# Substitutions in a nanobody against a Sphingobacterium lipocalin-like protein

The surface this nanobody covers on its target, a lipocalin-like domain-containing protein from Sphingobacterium, consists mostly of loops, with some strand and helix. It offers several aromatic side chains, one loop carrying positive charges and another carrying negative ones.

Target sequence: MRSISKLLTCLACFVCAGCSKETSNQNRYLEGSYSGKFIVNYKNQDQTFTGDVTVRFKADSFFCTANKNRFPAGGSGTYKIVGDQIIFKDKNIWTADFDWALILNYDYTYSFDGKDLNLSKAPYQNNSYIYKLTKD

Starting nanobody: EVQLVESGGGLVQPGGSLRLSCAASGFYLIPGATSWVRQAPGKGLEWIGRIGFRGTTNYNPSLQSLVTISRDNSKNTLYLQMNSLRAEDTATYYCARDAPSPYDEYEYWGQGTTVTVSS

Structure prediction before any mutation:
């Protein structure tokens, strides 16, 4: 598992060439309900799939709706925001025989302007997984 | 309108071969696992095998030498090839979408296609 959170254990001022900006260690939370599209591109198969999705946030908890076509498969648990990443910790138990990247789990690069919330998983094996959401 | 529709069943002589199809609509086969299951007259359900996200197949060990499961992602269709058929293979054959949760077995079922192995 790639862990972006290791970049943020240096809360104390540490003078190094790699530290370009101080990031507040305040817990940042998204509140409310965001709806839109989950978009998956399986590049090796040259196929793109989409599904409707709602993600609800309350304090450090999230709930992602499951779409019947599994775009997305869903997810629920806790999350935290670290820099330009949201890290989801899904609490559900899943079978092994499907694309687990369809679960809202682990690390996403995010952008948020108060209304539009976009989540993007880092490309892996030519697949992309993107949530394009708008606050309800 | 989720559907799984099996086809290709019918009467076949012992020793013969048959290929069944299962066409999916309202959802996509590619991201998950889909199984073949059969029910002989008066018997319970018997799992045949499945094909998963990466194309990996798993089979009931008692049937493994007789069957092959494949999937055509562009047609959203699952196949079951059966060879060296015997009278005991007479059954209704179903495709079923494996549930993503271990607390449920299948989330969608087809209506089945009947195979009769008889001389």
């Amino acid at each position: 598992m790639r862990s972006i959170s290791k970049l943020l254990t240096c809360l104390a001022c540490f003078v190094c060439a790699g530290c370009s900006k101080e990031t507040s260690n305040q817990n940042r939370y998204l509140e409310g309900s965001y709806s839109g599209k989950f978009i998956v591109n399986y590049k090796n198969q040259d196929q793109t799939f989409t599904g409707d999705v709602t993600v609800r946030f309350k304090a450090d908890s999230f709930f992602c709706t499951a779409n019947k076509n599994r775009f997305p498969a869903g997810g629920s648990g806790t999350y935290k925001i670290v820099g330009d990443q949201i890290i989801f910790k899904d609490k559900n138990i899943w079978t092994a025989d499907f694309d687990w990247a369809l679960i809202l789990n682990y690390d996403y690069t995010y952008s948020f302007d108060g209304k539009d919330l976009n989540l993007s998983k880092a490309p892996y094996q030519n697949n992309s997984y993107i949530y394009k959401l708008t606050k309800d | 309108e989720v559907q799984l529709v099996e086809s290709g069943g019918g009467l076949v002589q012992p020793g013969g071969s048959l290929r069944l199809s299962c066409a999916a609509s309202g959802f996509y086969l590619i991201p998950g696992a889909t199984s073949w299951v059969r029910q002989a007259p008066g018997k319970g359900l018997e799992w045949i095998g499945r094909i998963g996200f990466r194309g990996t197949t798993n089979y009931n060990p008692s049937l493994q030498s007789l069957v092959t499961i494949s999937r055509d992602n562009s047609k959203n269709t699952l196949y079951l090839q059966m060879n060296s058929l015997r009278a005991e293979d007479t059954a209704t054959y179903y495709c079923a979408r494996d549930a993503p949760s271990p607390y449920d077995e299948y989330e969608y079922w087809g209506q089945g296609t009947t195979v009769t192995v008889s001389s």

Numbering runs sequentially along each chain and follows no antibody scheme. Target residues are labelled as such, and all others belong to the binder, whose binding loops are CDR1, CDR2 and CDR3. All structures and outcomes here come from computational prediction, not measurement. Each candidate makes one substitution in the baseline, the best design so far.

## 1. F53V

Q: Is F53V likely to harm binding?

A: Yes, it is predicted to be harmful. In CDR2, F53 rests against target Y42, F98 and D99. With valine, the nanobody cannot be placed reliably, perhaps because the short branched side chain cannot reach across this largely aromatic patch.

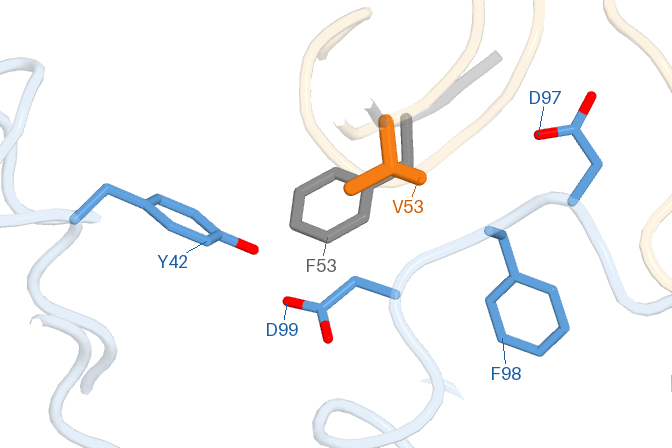
F53V is shown with the old side chain in gray, the new in orange, and target Y42, D97, F98 and D99 in blue. These views use one predicted model apiece and draw its polar contacts as dashes; a bond that most other predictions lack is treated as absent in the text.

## 2. Y28R

Q: Claim: the Y28R candidate and the baseline bind about equally. True or false?

A: False; the candidate is predicted to bind worse. Y28 in CDR1 lies against target F49 and F71, whereas the arginine version has no dependable pose. A flexible, charged side chain is probably a poor partner for these nonpolar rings.

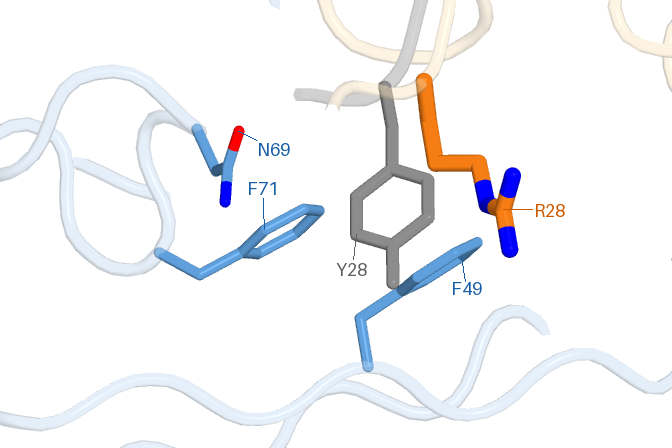
Y28R is shown with target F49, N69 and F71.

## 3. G52K

Q: Can the G52K candidate out-bind the baseline?

A: No, the prediction is a tie, so glycine stays. G52 in CDR2 only grazes target D97, and lysine packs against it without forming a salt bridge. Meanwhile, A33 and Y108 lose hydrogen bonds to target D97 and K68, respectively, and binder D98 nears the like charge of target D97. Gains and losses may cancel.

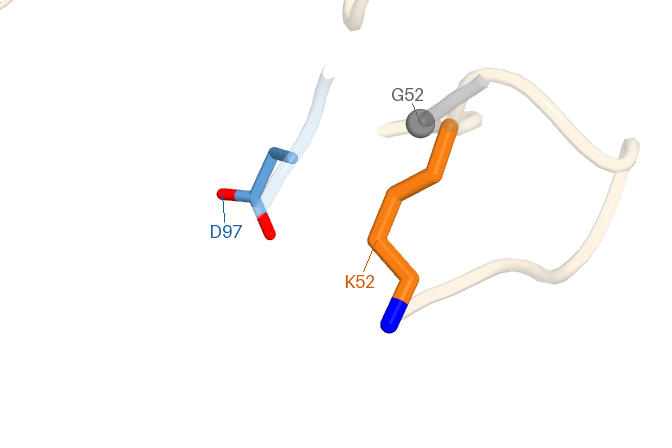
G52K is shown with target D97.

## 4. G26Q

Q: True or false: G26Q makes the nanobody a weaker binder.

A: False; predicted binding barely shifts, and the baseline stands. Glycine and glutamine at this CDR1 position both merely brush target N69, so the added side chain seems to find little to do.

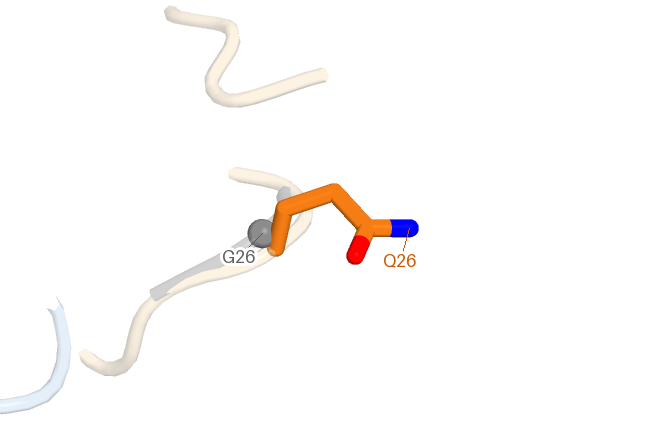
G26Q is shown with the old binder laid onto the new pose and no target residue near enough to draw.

## 5. F53Q

Q: Is F53Q likely to be harmful to binding?

A: Yes, the computed binding is worse. Glutamine replaces the ring that meets target Y42, F98 and D99, and the pose becomes uncertain. Since nonpolar valine and polar glutamine both fall short, this site probably prefers a broad aromatic face.

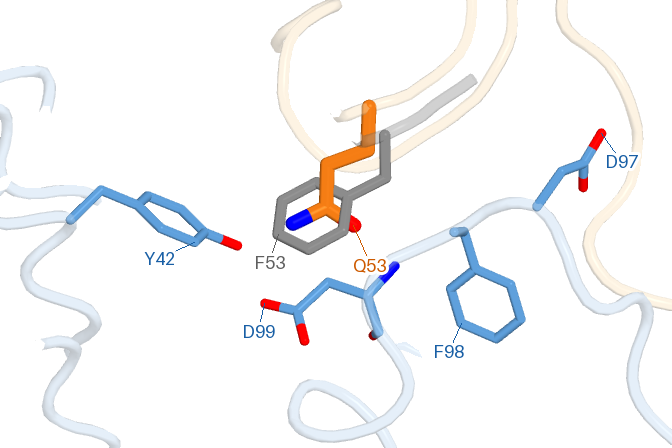
F53Q is shown with target Y42, D97, F98 and D99.

## 6. R97E

Q: Claim: the R97E candidate binds about as well as the baseline. True or false?

A: False; it is expected to bind worse. R97 in CDR3 sits near target R70, another positive charge, so reversing its charge looks attractive on paper. Yet glutamate yields no trustworthy pose. That contact does not explain the result; R97 may help shape its own loop.

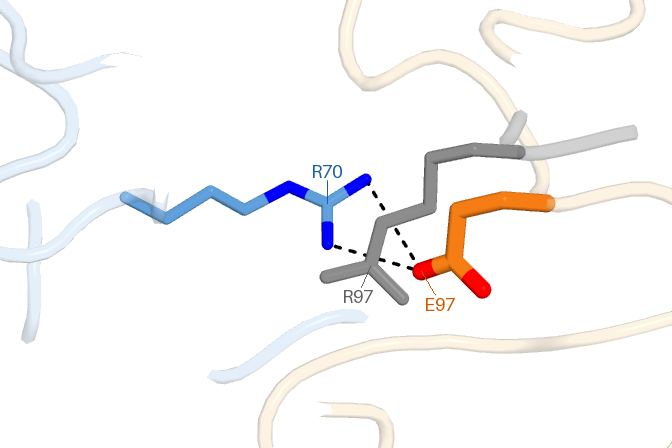
R97E is shown with target R70.

## 7. P102L

Q: Can the P102L candidate bind more tightly than the baseline?

A: No, it is predicted to fall short. P102 in CDR3 nestles against target I93, W94 and T95, while the leucine candidate has no clear placement. Leucine is also nonpolar, so proline's compact shape or its restraint on the backbone is probably what matters.

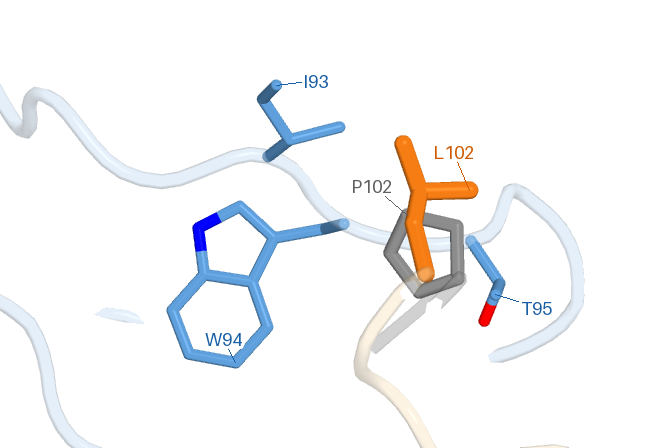
The P102L variant is laid onto the earlier design's pose, with target I93, W94 and T95.

## 8. P31H

Q: True or false: P31H weakens binding to the target.

A: True, in the prediction. P31 in CDR1 touches target F71 and L102, and its backbone hydrogen-bonds to the backbone of target D99. Histidine leaves the pose unresolved. Its larger, more polar ring may fit poorly, and the loop loses proline's stiffness.

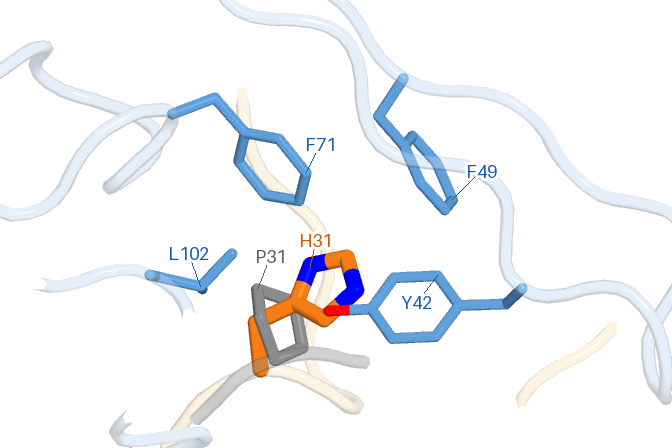
P31H is shown with target Y42, F49, F71 and L102.

## 9. A33R

Q: Is A33R likely to hurt binding?

A: Yes, modelled binding is worse. A33 in CDR1 lies against target D97, and their backbones share a hydrogen bond. Arginine could in principle pair with that aspartate, but no reliable complex emerges. Such a close approach may leave room only for a small side chain.

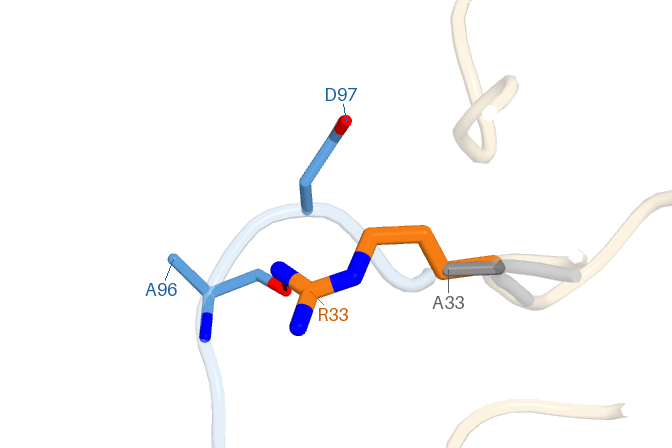
A33R is shown with target A96 and D97.

## 10. I30P

Q: Claim: I30P leaves binding about equal to the baseline's. True or false?

A: False; predicted binding drops. I30 in CDR1 contacts target Q45 and F49, and with proline the nanobody's position is in doubt. Proline shortens the side chain and restricts the backbone, either of which could disturb this packing.

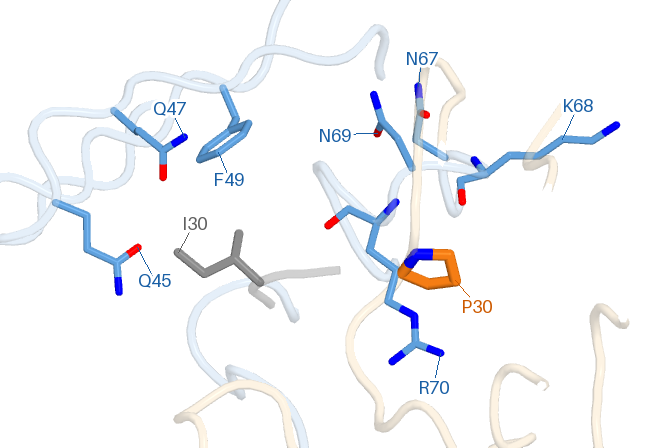
The I30P variant is laid onto the earlier design's pose, with target Q45, Q47, F49, N67, K68, N69 and R70.

## 11. S101T

Q: Can the S101T candidate out-bind the baseline?

A: Yes, it is predicted to, and it becomes the new baseline. S101 in CDR3 only skims target I93 and T95, whereas threonine packs against target W94, plausibly helped by its extra methyl group. Elsewhere, Y28 gains packing and a backbone hydrogen bond with target N69, while Y108 loses its hydrogen bond to the backbone of target K68. The benefit may therefore extend beyond the local contact.

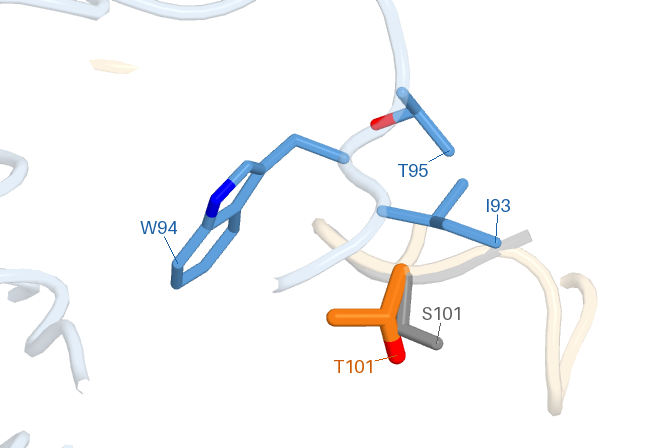
S101T is shown with target I93, W94 and T95.

## 12. Y28K

Q: True or false: Y28K makes the nanobody a weaker binder.

A: True, it is computed to be weaker. Y28 now lies against target F49, N69 and F71, with a backbone hydrogen bond to target N69. Lysine keeps only the contact with target F49. Together with Y28R, this suggests that a long, positive side chain cannot stand in for the ring.

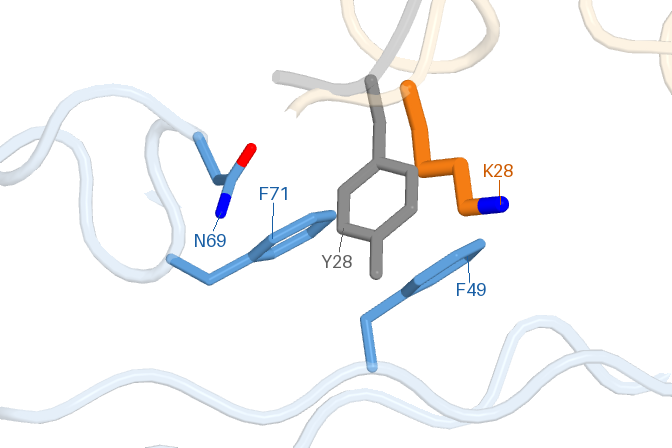
Y28K is shown with target F49, N69 and F71.

## 13. P100G

Q: Is P100G likely to harm binding?

A: Yes, and the predicted loss is large. P100 in CDR3 presses on target R70 and F98, while its backbone hydrogen-bonds with target T95. No convincing pose survives the change. Glycine removes the packing surface and probably loosens the backbone that makes those bonds.

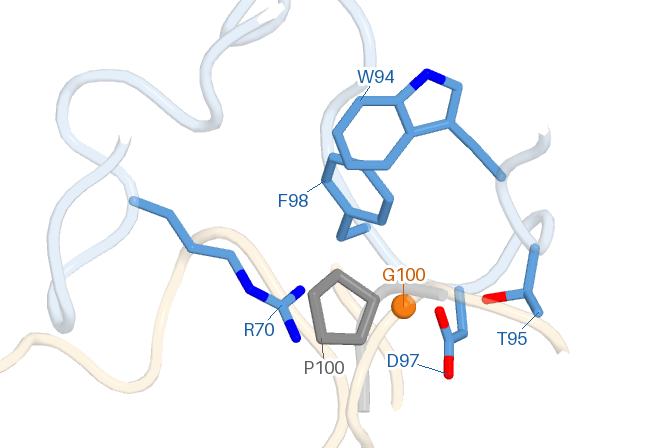
P100G is shown with target R70, W94, T95, D97 and F98.

## 14. P31F

Q: Claim: the P31F candidate and the baseline bind about equally. True or false?

A: False; the candidate is predicted to bind far worse. Proline's partners, target F71 and L102, might seem to suit phenylalanine, but the complex cannot be modelled with confidence. The ring may be too bulky, or the loop may need proline to present its backbone to target D99.

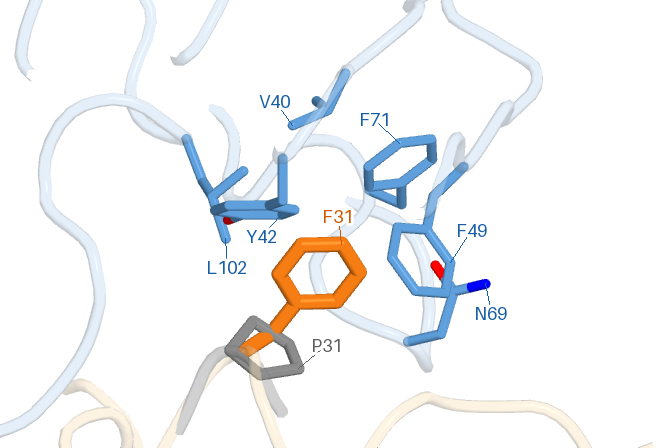
P31F is shown with target V40, Y42, F49, N69, F71 and L102.

## 15. P31L

Q: Can the P31L candidate out-bind the baseline?

A: No, it falls far short in the prediction. Leucine gives no settled pose in place of proline's contacts with target F71, D99 and L102. With histidine, phenylalanine and leucine all worse, the likely requirement is proline's compact shape and fixed geometry, beyond simple hydrophobicity.

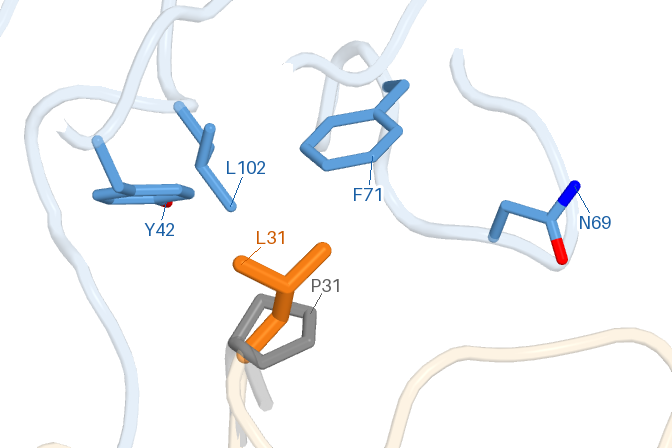
P31L is shown with target Y42, N69, F71 and L102.

## 16. G32F

Q: True or false: G32F weakens binding to the target.

A: False; predicted binding becomes far stronger, and G32F joins S101T in the baseline. G32 in CDR1 hardly reaches target R70, D97 and F98. Phenylalanine packs against target R70, F98 and L102, apparently filling space that glycine leaves empty. An aromatic ring is well suited to arginine, aromatic and aliphatic neighbours.

The surroundings adjust too. P31 gains contact with target Y42, and the backbone of target D97 hydrogen-bonds to that of F53 instead of A33. Y28 trades its contacts with target N69 for a hydrogen bond to the backbone of target T50.

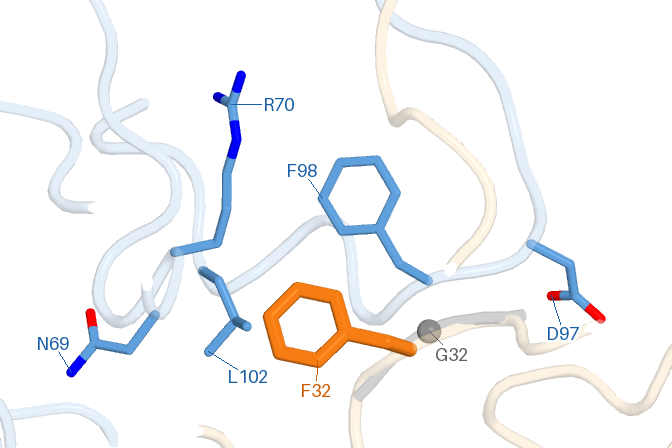
G32F is shown with target N69, R70, D97, F98 and L102.

## 17. G52D

Q: Is G52D likely to be harmful to binding?

A: Yes, it is predicted to be very harmful, so the baseline stands. Glycine lightly touches target D97, while aspartate makes no consistent target contact. F53 loses its packing with target Y42 and its backbone bond to target D97, and T101 loses a backbone hydrogen bond to target T95.

The gains evidently do not compensate: I30 meets target Q47, and target D97 forms a backbone bond with A33 and a salt bridge with R50. Since lysine is tolerated at position 52, albeit in an earlier baseline, repulsion from target D97 is a likelier cause than size alone.

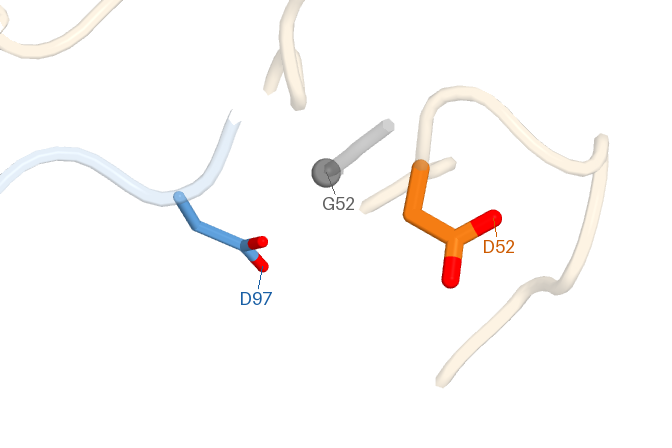
G52D is shown with target D97.

## What this target wants

The best design carries S101T and G32F. It is predicted to bind far better than the starting nanobody, and its interface is modelled with confidence.

Final nanobody: EVQLVESGGGLVQPGGSLRLSCAASGFYLIPFATSWVRQAPGKGLEWIGRIGFRGTTNYNPSLQSLVTISRDNSKNTLYLQMNSLRAEDTATYYCARDAPTPYDEYEYWGQGTTVTVSS

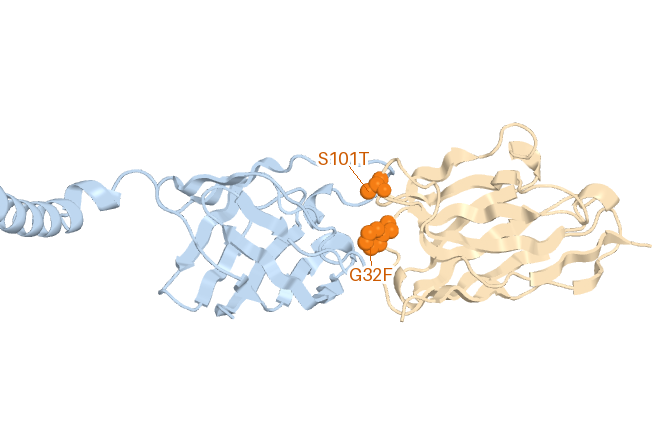
The whole final complex shows the target in pale blue and the binder in pale orange, with the side chains changed by G32F and S101T as orange spheres.

The predictions favor aromatic and compact nonpolar side chains against the target's aromatic surface. In CDR1, that means a ring at position 28 against target F49 and F71, isoleucine at 30, proline at 31, phenylalanine at 32 against target R70, F98 and L102, and a small residue at 33. In CDR2, they favor an aromatic ring at 53 against target Y42 and F98.

In CDR3, they favor P100, T101 and P102 along the target loop bearing I93, W94 and T95, held by packing and backbone hydrogen bonds. R97 is preferred to glutamate despite its nearness to target R70. In the final model it packs against that arginine and hydrogen-bonds to the backbone of target K68, while E107 supplies a salt bridge to target R70.

The predictions argue against replacing the interface prolines, adding proline at 30, giving up the rings at 28 or 53, putting arginine at 33, or placing an acid at 52 or 97. Glutamine at 26 and lysine at 52 bring no expected gain. Both improvements arise where a small residue scarcely touches the target and a larger one can reach an aromatic neighbour.